# Substitutions in a minibinder against a VapC family toxin

A helical aspartate is the most distinctive residue of this site on a type II toxin-antitoxin system VapC family toxin. It hydrogen-bonds to the backbone of the minibinder's N-terminal loop, beside a leucine-rich surface bordered by polar loops. All structures and effects on binding described here are computational judgments drawn from modelling the interface, and none is measured.

Target sequence: MYLIDTNVWLERLLDQERSEEVGTFLNTIPSNQLFITDFAFHSIALILTRLNQPDGLRKFIQDIFTQGAVSLLHSNPSNIEPILKIIQNFELDFDDAYQYALAEHHNLILVSFDHHFDRTTRGKKTPAQVVESLEPDDTPPEAKTEEPPSPADN

Starting binder sequence: QFNILNSPEDRKKLKKAIEKYFDAVKDFADEHIEEFEEDEDETEEDTVVELESFGFSESESKELVSKYGTRAKKALEKADKDKDFNKKIKSLSN

Folding the sequences together gives this model.
């Protein structure tokens, strides 16, 4: 299950350079395995309203919540201590630490383009890295080697 | 199934909106830049990060900082609150 960072949603919505990478990921993973934080949603809503694109925001809400099964997460203020520890341990800003803390609490794979997460113990994956880790797309040791038994299986 | 996330036409509309917004911000900045002083306590890298929080890409944010330095953030903040600027954005997106 995957927590999708703000920059991944925006890359697709604003049709940026890696939009197709995100599109492939979103079409590969069922929406009931996808998560978004209230902070990420708020950021997207703020940007789309600032651009005077309320219809885009309505359609985004339809896509992920009304017709899709994306789960909305939030952190209670009483859970601030894990966030502060993450800031201290990994030198993340509050926004990144908020996302990371929710991914950690819910045991989610954090999907992001932000390299600041690379210094954390959980890290992050790009949309392409998630897709590459799945059998149907580009599984590294796929049909080429044909070695079904694992040596460590013993 | 996703509608806007899988609609090239809808995503291109949003891309055009942020491109028009970016261009309007540059025009506003060109008109108003002499009203702002550079922030000696803020680096250009910090300014790029701040501009990304307004929805600009890294390359767009770097372009603004290349042109306007640390004053780019002040110009954007003034533009975002300027009623005539916001009216222009609404007319451009209709």
């Amino acid at each position: 299950m995957y927590l999708i960072d703000t920059n991944v949603w925006l890359e697709r919505l604003l049709d940026q350079e890696r939009s197709e990478e995100v599109g492939t990921f979103l079409n590969t993973i069922p929406s009931n395995q996808l998560f978004i934080t209230d902070f990420a949603f708020h950021s997207i809503a703020l940007i789309l309203t600032r651009l005077n694109q309320p219809d885009g925001l309505r359609k985004f809400i339809q896509d992920i919540f009304t017709q899709g099964a994306v789960s909305l997460l939030h952190s209670n203020p009483s859970n601030i201590e894990p966030i502060l520890k993450i800031i201290q341990n990994f030198e993340l800003d509050f926004d990144d630490a908020y996302q990371y803390a929710l991914a950690e609490h819910h045991n989610l794979i954090l999907v992001s383009f932000d390299h600041h997460f690379d210094r954390t113990t959980r890290g992050k994956k790009t949309p392409a890295q998630v897709v590459e880790s799945l059998e149907p797309d580009d599984t590294p040791p796929e049909a080429k080697t044909e070695e079904p038994p694992s040596p460590a299986d013993n | 199934q996703f509608n806007i996330l899988n609609s090239p036409e809808d995503r291109k509309k949003l891309k055009k909106a942020i491109e028009k917004y970016f261009d309007a911000v540059k025009d506003f900045a060109d008109e108003h830049i002499e009203e702002f002083e550079e922030d000696e306590d803020e680096t250009e890298e910090d300014t790029v990060v701040e501009l990304e929080s307004f929805g600009f890409s890294e390359s767009e944010s770097k372009e603004l900082v290349s042109k306007y330095g640390t004053r780019a953030k002040k110009a954007l903040e003034k533009a975002d609150k300027d009623k005539d600027f916001n009216k222009k954005i609404k007319s451009l997106s209709n």

In the starting design, this aspartate, target Asp63, holds binder residues Asn3 to Leu5. Binder helix 1 lays Leu14, Ala17, Ile18 and Tyr21 across the surface formed by target Leu13, Leu14, Leu48, Leu51 and Gln53. Each design below is made from, and compared with, the working design, meaning the best one up to that point.

## The loop after helix 2 and the binder C-terminus

The Gly55Glu design is predicted to bind far more weakly than the starting design. Binder Gly55, in the loop after helix 2, lightly touches target Leu14 and Ile47, whereas glutamate keeps only a marginal contact with Ile47. A charge beside these nonpolar residues is probably unfavorable, and the loop may need the backbone freedom of glycine. Gly55 is retained.

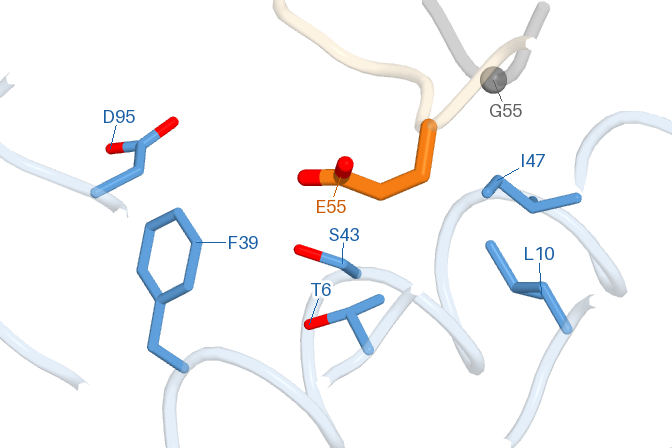
Gly55Glu near target Leu10, Phe39 and Ile47, with the old binder superposed on the new pose, the old residue in gray, the new in orange and target residues in blue. These views use one predicted model apiece and draw its polar contacts as dashes; the description keeps to bonds found in a majority of the models.

With Ser93Asn, computed binding goes up. Binder Ser93, at the end of helix 5, hydrogen-bonds to target Asn52. Asparagine bonds to the backbone of target Leu51, while its own backbone bonds to Asn52. The longer amide side chain plausibly secures the helix end against this edge of the site. This becomes the working design.

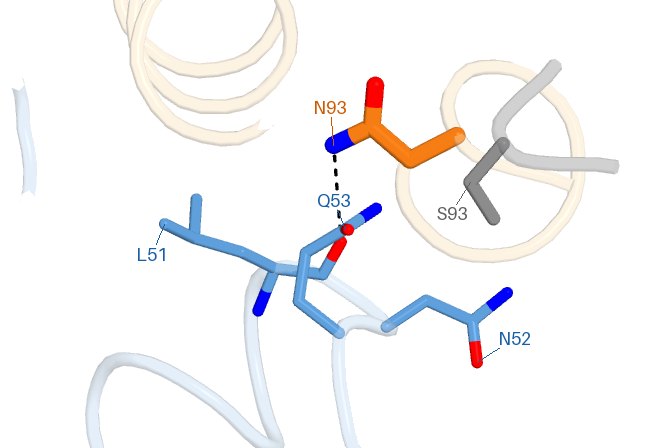
Ser93Asn with target Leu51, Asn52 and Gln53.

Asn94Leu leaves predicted binding essentially unchanged. The binder's terminal asparagine only grazes target Asn52, and leucine finds no consistent partner. Binder Glu58 also no longer lies close to the like charge of target Glu17, without evident benefit. The last residue appears to contribute little, and Asn94 stays.

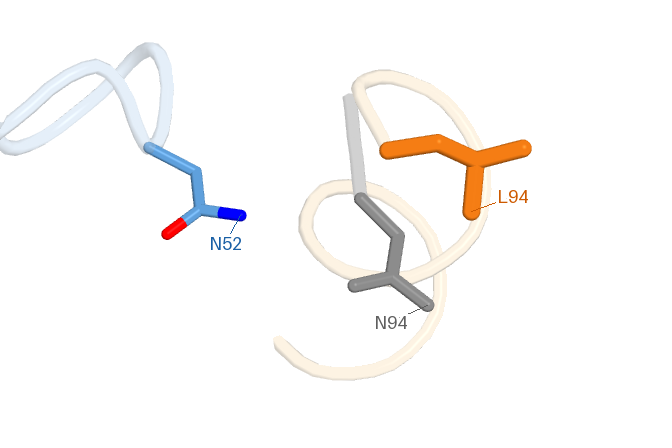
Asn94Leu with target Asn52.

Predicted binding is greatly reduced by Phe56Asp/Glu58Asn. In the binder loop, Asp56 exchanges a faint contact with target Gln16 for a salt bridge to target Arg18. In helix 3, Asn58 removes a negative charge near target Glu17 and brushes Gln16. Both changes look favorable locally, and binder Tyr21 gains contact with target Arg50. However, binder Ile18 loses target Leu14, and binder Asp46 loses its hydrogen bond and packing with target His116. A wider shift of the interface may outweigh the new salt bridge, and the pair is discarded.

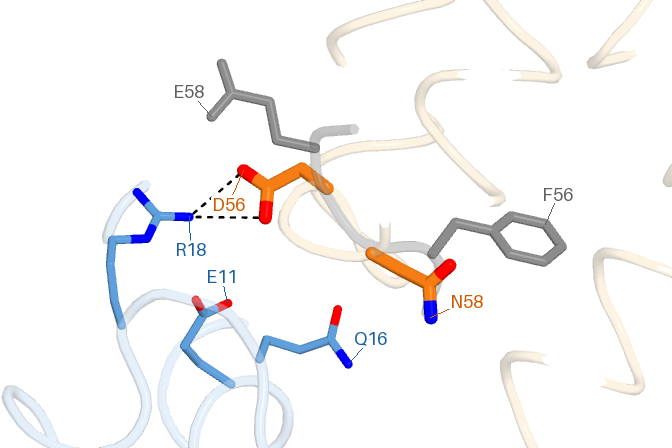
Phe56Asp/Glu58Asn near target Glu11, Gln16 and Arg18, with the old binder superposed on the new pose.

## The helices around target Arg50 to Gln53

Computed binding goes down with Ala17Leu/Ile18Leu. In binder helix 1, Leu17 rests against target Gln53 as alanine does. Leu18 keeps the isoleucine's contact with target Leu14 but loses target Leu51, and binder Gly55 and Ser57 disengage from target Gln16. Added bulk and altered branching may seat the helix less well, although their effects cannot be separated. Neither substitution is kept.

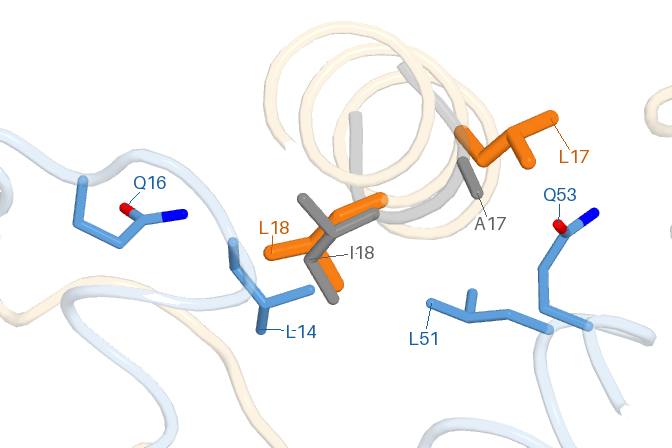
Ala17Leu/Ile18Leu with target Leu14, Gln16, Leu51 and Gln53.

The Lys13Thr/Ala17Met design is predicted to bind more weakly. Binder position 13 remains at the fringe of target Gln53, and methionine, like alanine, lies against that glutamine. The losses occur elsewhere: binder Ile18, Asp46 and Val49 give up packing with target Leu14, His116 and Asp114, respectively. The long methionine may displace the binder, though a cost from threonine is not excluded. The working design stands.

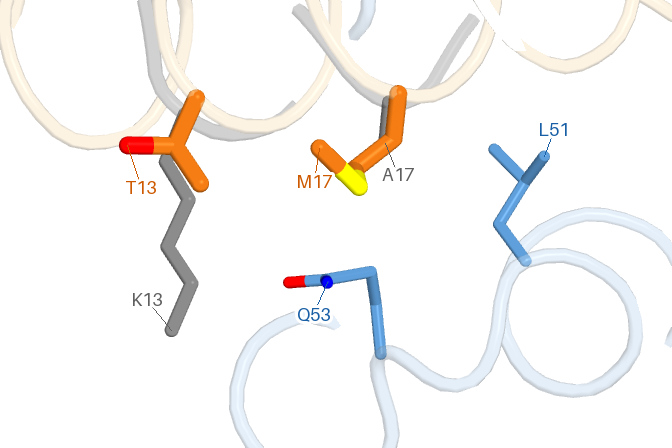
Lys13Thr/Ala17Met with target Leu51 and Gln53.

For Lys13Leu/Lys90Gln, predicted binding is about the same. Binder Leu13 loses the lysine's slight contact with target Gln53. In helix 5, Gln90 turns a glancing contact with target Asn52 into a hydrogen bond and close packing, as suits two amides. That gain may be offset elsewhere, since binder Leu14 and Ile18 both cease to pack against target Leu14. The pair is not carried forward.

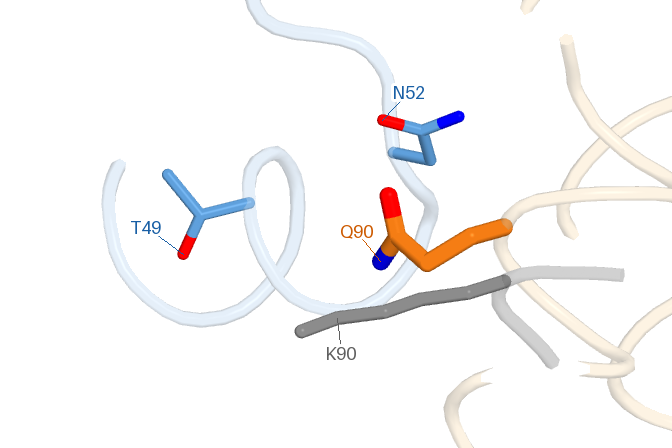
Lys90Gln with target Thr49 and Asn52.

Asp80Leu has no clear effect on computed binding. Binder Asp80, in helix 4, lies against target Arg50, and leucine does likewise. Arginine offers an aliphatic stem as well as a charged tip, which may explain why either residue is accommodated. The salt bridge seen here in the starting design thus seems dispensable. Asp80 remains.

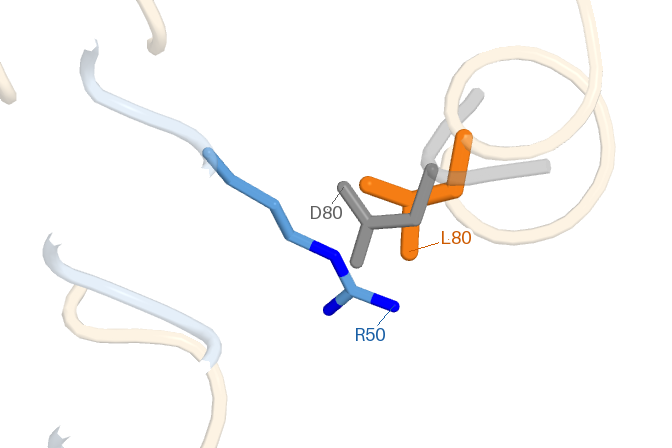
Asp80Leu with target Arg50.

With Asn93Tyr, the binder is predicted to bind more weakly. Tyrosine settles against target Leu51 and Asn52 but makes neither of the asparagine's hydrogen bonds to them, and nearby binder Ile89 loses its contact with Leu51. Aromatic bulk appears to be a poor replacement for a compact polar group at this helix end. Asn93 is retained.

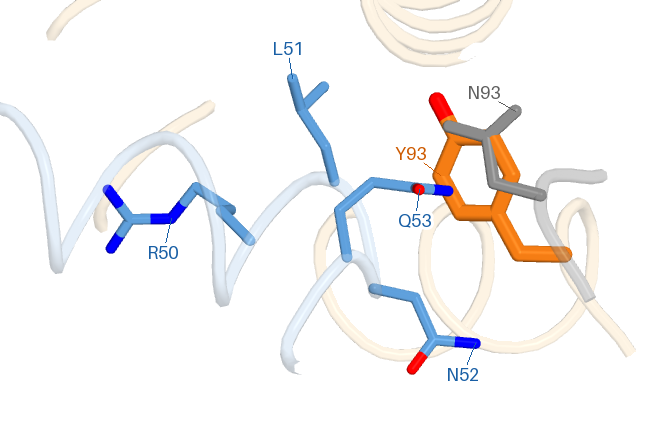
Asn93Tyr with target Arg50, Leu51, Asn52 and Gln53.

Ala17Glu/Glu50Asp reduces predicted binding. Binder Glu17 reaches target Leu51 as well as Gln53, while binder Ile89 loses Leu51 and binder Asn93 loses its backbone hydrogen bond to target Asn52. In helix 2, Asp50 stays near the like charge of target Asp93, so shortening the side chain does not remove that pairing. The larger residue at position 17 may crowd helix 5 away, but this design does not isolate it. Both substitutions are dropped.

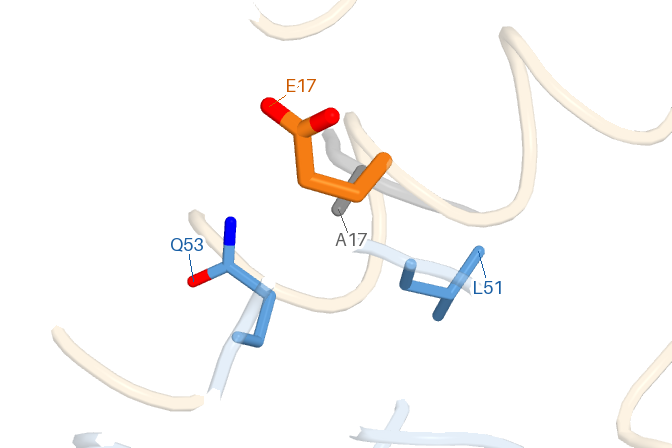
Ala17Glu with target Leu51 and Gln53.

For Asp80Leu/Asn93Asp, computed binding goes down. Binder Leu80 preserves the contact with target Arg50 and is neutral on its own, which points to position 93. There, aspartate hydrogen-bonds to target Asn52 but loses the bond to the backbone of target Leu51, and binder Ile89 also leaves Leu51. Although similar in shape to asparagine, a charged aspartate cannot donate a hydrogen bond to a backbone carbonyl, and its charge may be unwelcome beside one. The pair is set aside.

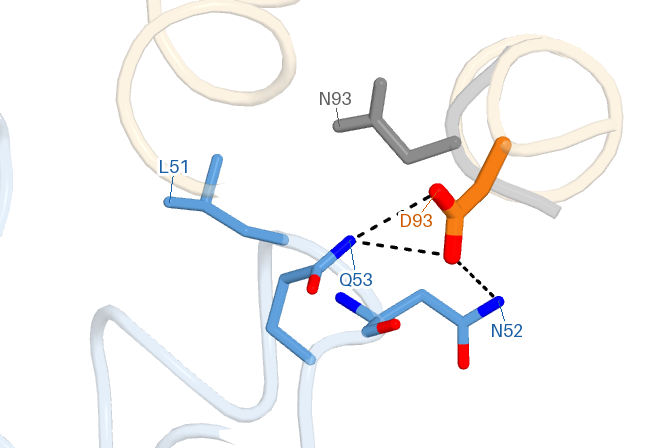
Asn93Asp with target Leu51, Asn52 and Gln53.

Predicted binding is effectively unchanged by Asn3Asp/Asn93Ser. Binder Asp3 keeps the backbone bond to target Asp63 but loses the hydrogen bond to target Gln67, while binder Phe2 gains contact with target Ile64. Binder Ser93 bonds to target Asn52 without reaching the Leu51 backbone. Because serine alone ranks below asparagine at this position, Asp3 may compensate, although the contacts do not clearly show how. The working design keeps both asparagines.

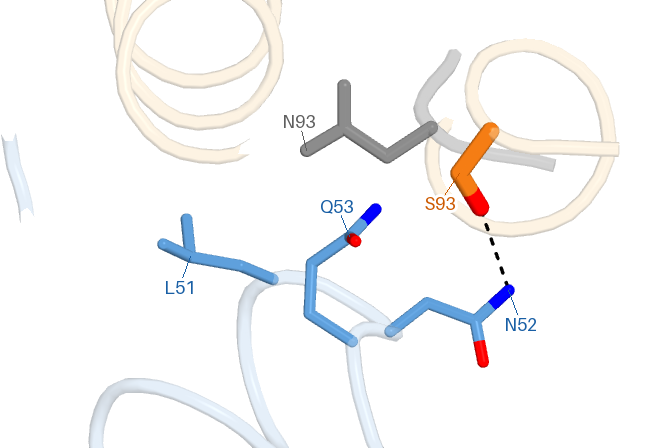
Asn93Ser with target Leu51, Asn52 and Gln53.

The Ala17Ile/Val49Leu design is predicted to bind more weakly. Binder Ile17 adds target Leu51 to the existing Gln53 contact, and position 49 in helix 2 moves from target Asp114 to His116. As in the Glu17 design, binder Ile89 loses Leu51 and binder Asn93 loses its backbone bond to target Asn52. The same losses with a charged and a nonpolar residue suggest that size is the difficulty at position 17, though Leu49 may contribute. Neither is adopted.

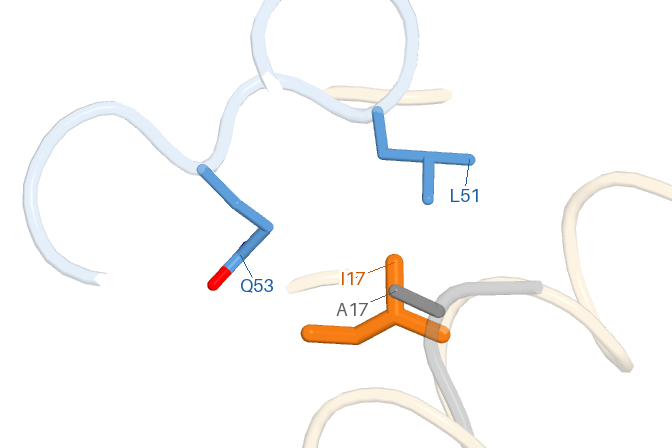
Ala17Ile with target Leu51 and Gln53.

## The rim from target Leu14 to Arg18

With Phe56Ile, computed binding holds roughly level. Binder Phe56 only skims target Gln16, and isoleucine makes no lasting contact with the target. Binder Tyr21 gains contact with target Arg50, to no evident advantage. The aromatic ring therefore seems unnecessary, at least when another nonpolar residue replaces it. Phe56 stays.

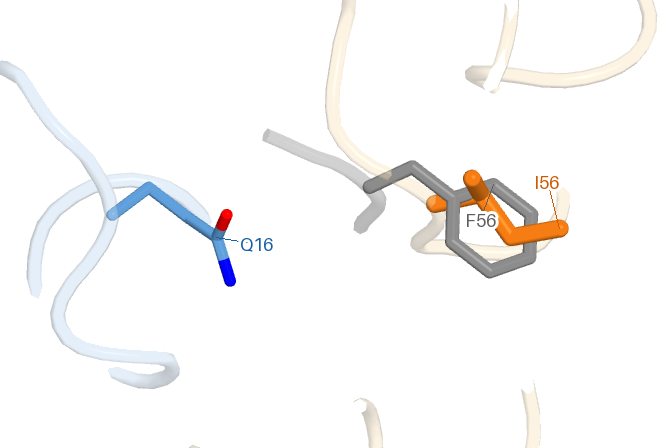
Phe56Ile with target Gln16.

Phe54Trp/Ser57Tyr leaves predicted binding much as it is. At the end of binder helix 2, tryptophan trades faint contacts with target Leu10 and Ile47 for packing against target Arg50. Binder Tyr57 still lies against target Gln16 and Glu17, but replaces the serine's backbone bond to Gln16 with a hydrogen bond to Glu17. Meanwhile, binder Asp46 and Val49 lose target His116 and Asp114, so gains and losses may cancel. The pair is not kept.

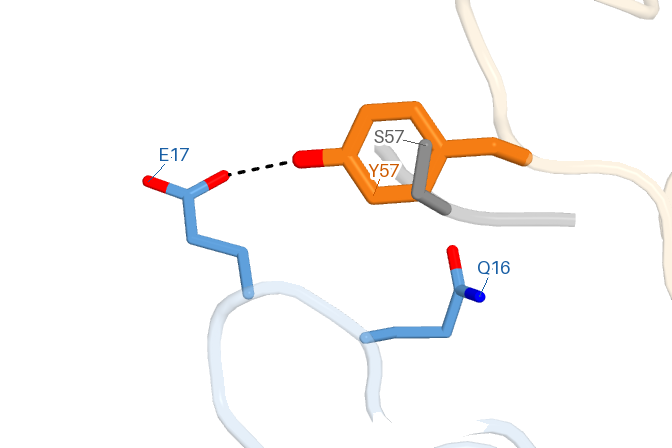
Ser57Tyr with target Gln16 and Glu17.

The Lys15Arg/Glu58Gln design is predicted to bind more tightly. In binder helix 1, Lys15 contacts only target Asp15, whereas arginine also lies against target Leu14 and hydrogen-bonds to its backbone. Binder Gln58 removes the negative charge beside target Glu17 and touches Glu17 and Arg18 only lightly. Binder Phe2 also gains target Ile64. A more versatile hydrogen-bond donor and reduced repulsion both plausibly suit this acidic rim, and neither can be credited alone. Both enter the working design.

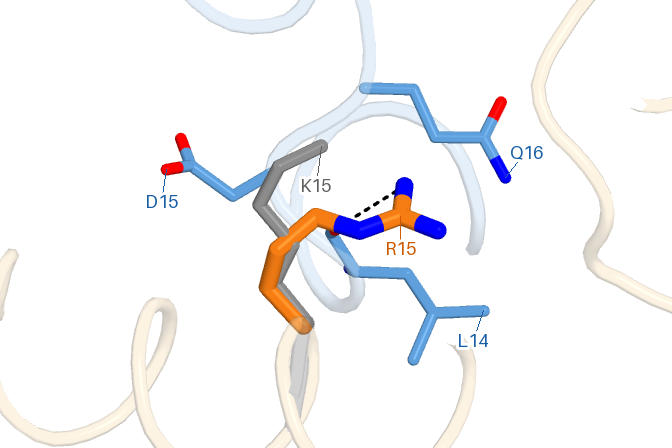
Lys15Arg with target Leu14, Asp15 and Gln16.

## The interface as a whole

The best design of the series carries Lys15Arg/Glu58Gln/Ser93Asn. It is predicted to bind far more tightly than the starting design, and its interface is modelled with confidence.

Final binder sequence: QFNILNSPEDRKKLRKAIEKYFDAVKDFADEHIEEFEEDEDETEEDTVVELESFGFSQSESKELVSKYGTRAKKALEKADKDKDFNKKIKSLNN

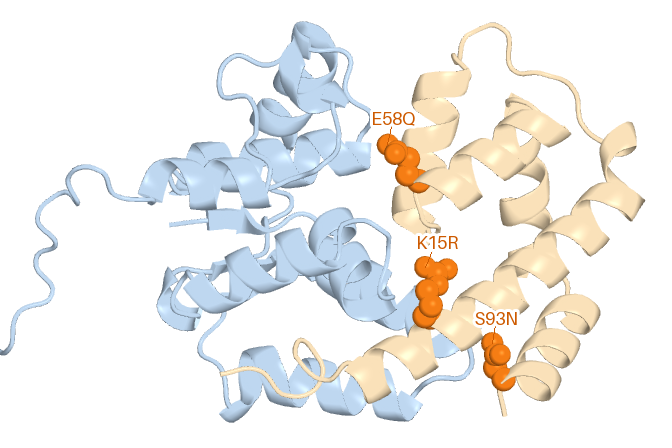
The final complex, with the target in pale blue, the binder in pale orange and the side chains of Lys15Arg/Glu58Gln/Ser93Asn as orange spheres.

The predictions favor a nonpolar center bordered by hydrogen bonds to the target backbone. Binder Phe2, Ile4 and Leu5 supply hydrophobic packing around target Asp63, and binder Leu14, Ile18, Tyr21 and Ile89 cover the leucine-rich surface. Binder Asp10 and Arg11 form salt bridges with target Lys59 and Asp15. Apart from Ile18, these positions are not varied, so their roles rest on modelled contacts alone.

At the binder's edges, the predictions favor asparagine at position 93 for the target Leu51 backbone, and arginine at 15 together with neutral glutamine at 58 for the acidic rim. They also favor glycine at 55 and alanine at 17, although every larger residue at 17 is accompanied by a second substitution. Positions 56, 80 and 94 accept the aliphatic replacements tested without predicted gain. The changes to avoid are glutamate at 55, the Phe56Asp/Glu58Asn pair, tyrosine or aspartate at 93, and added bulk at 17, where helices 1 and 5 converge on target Leu51.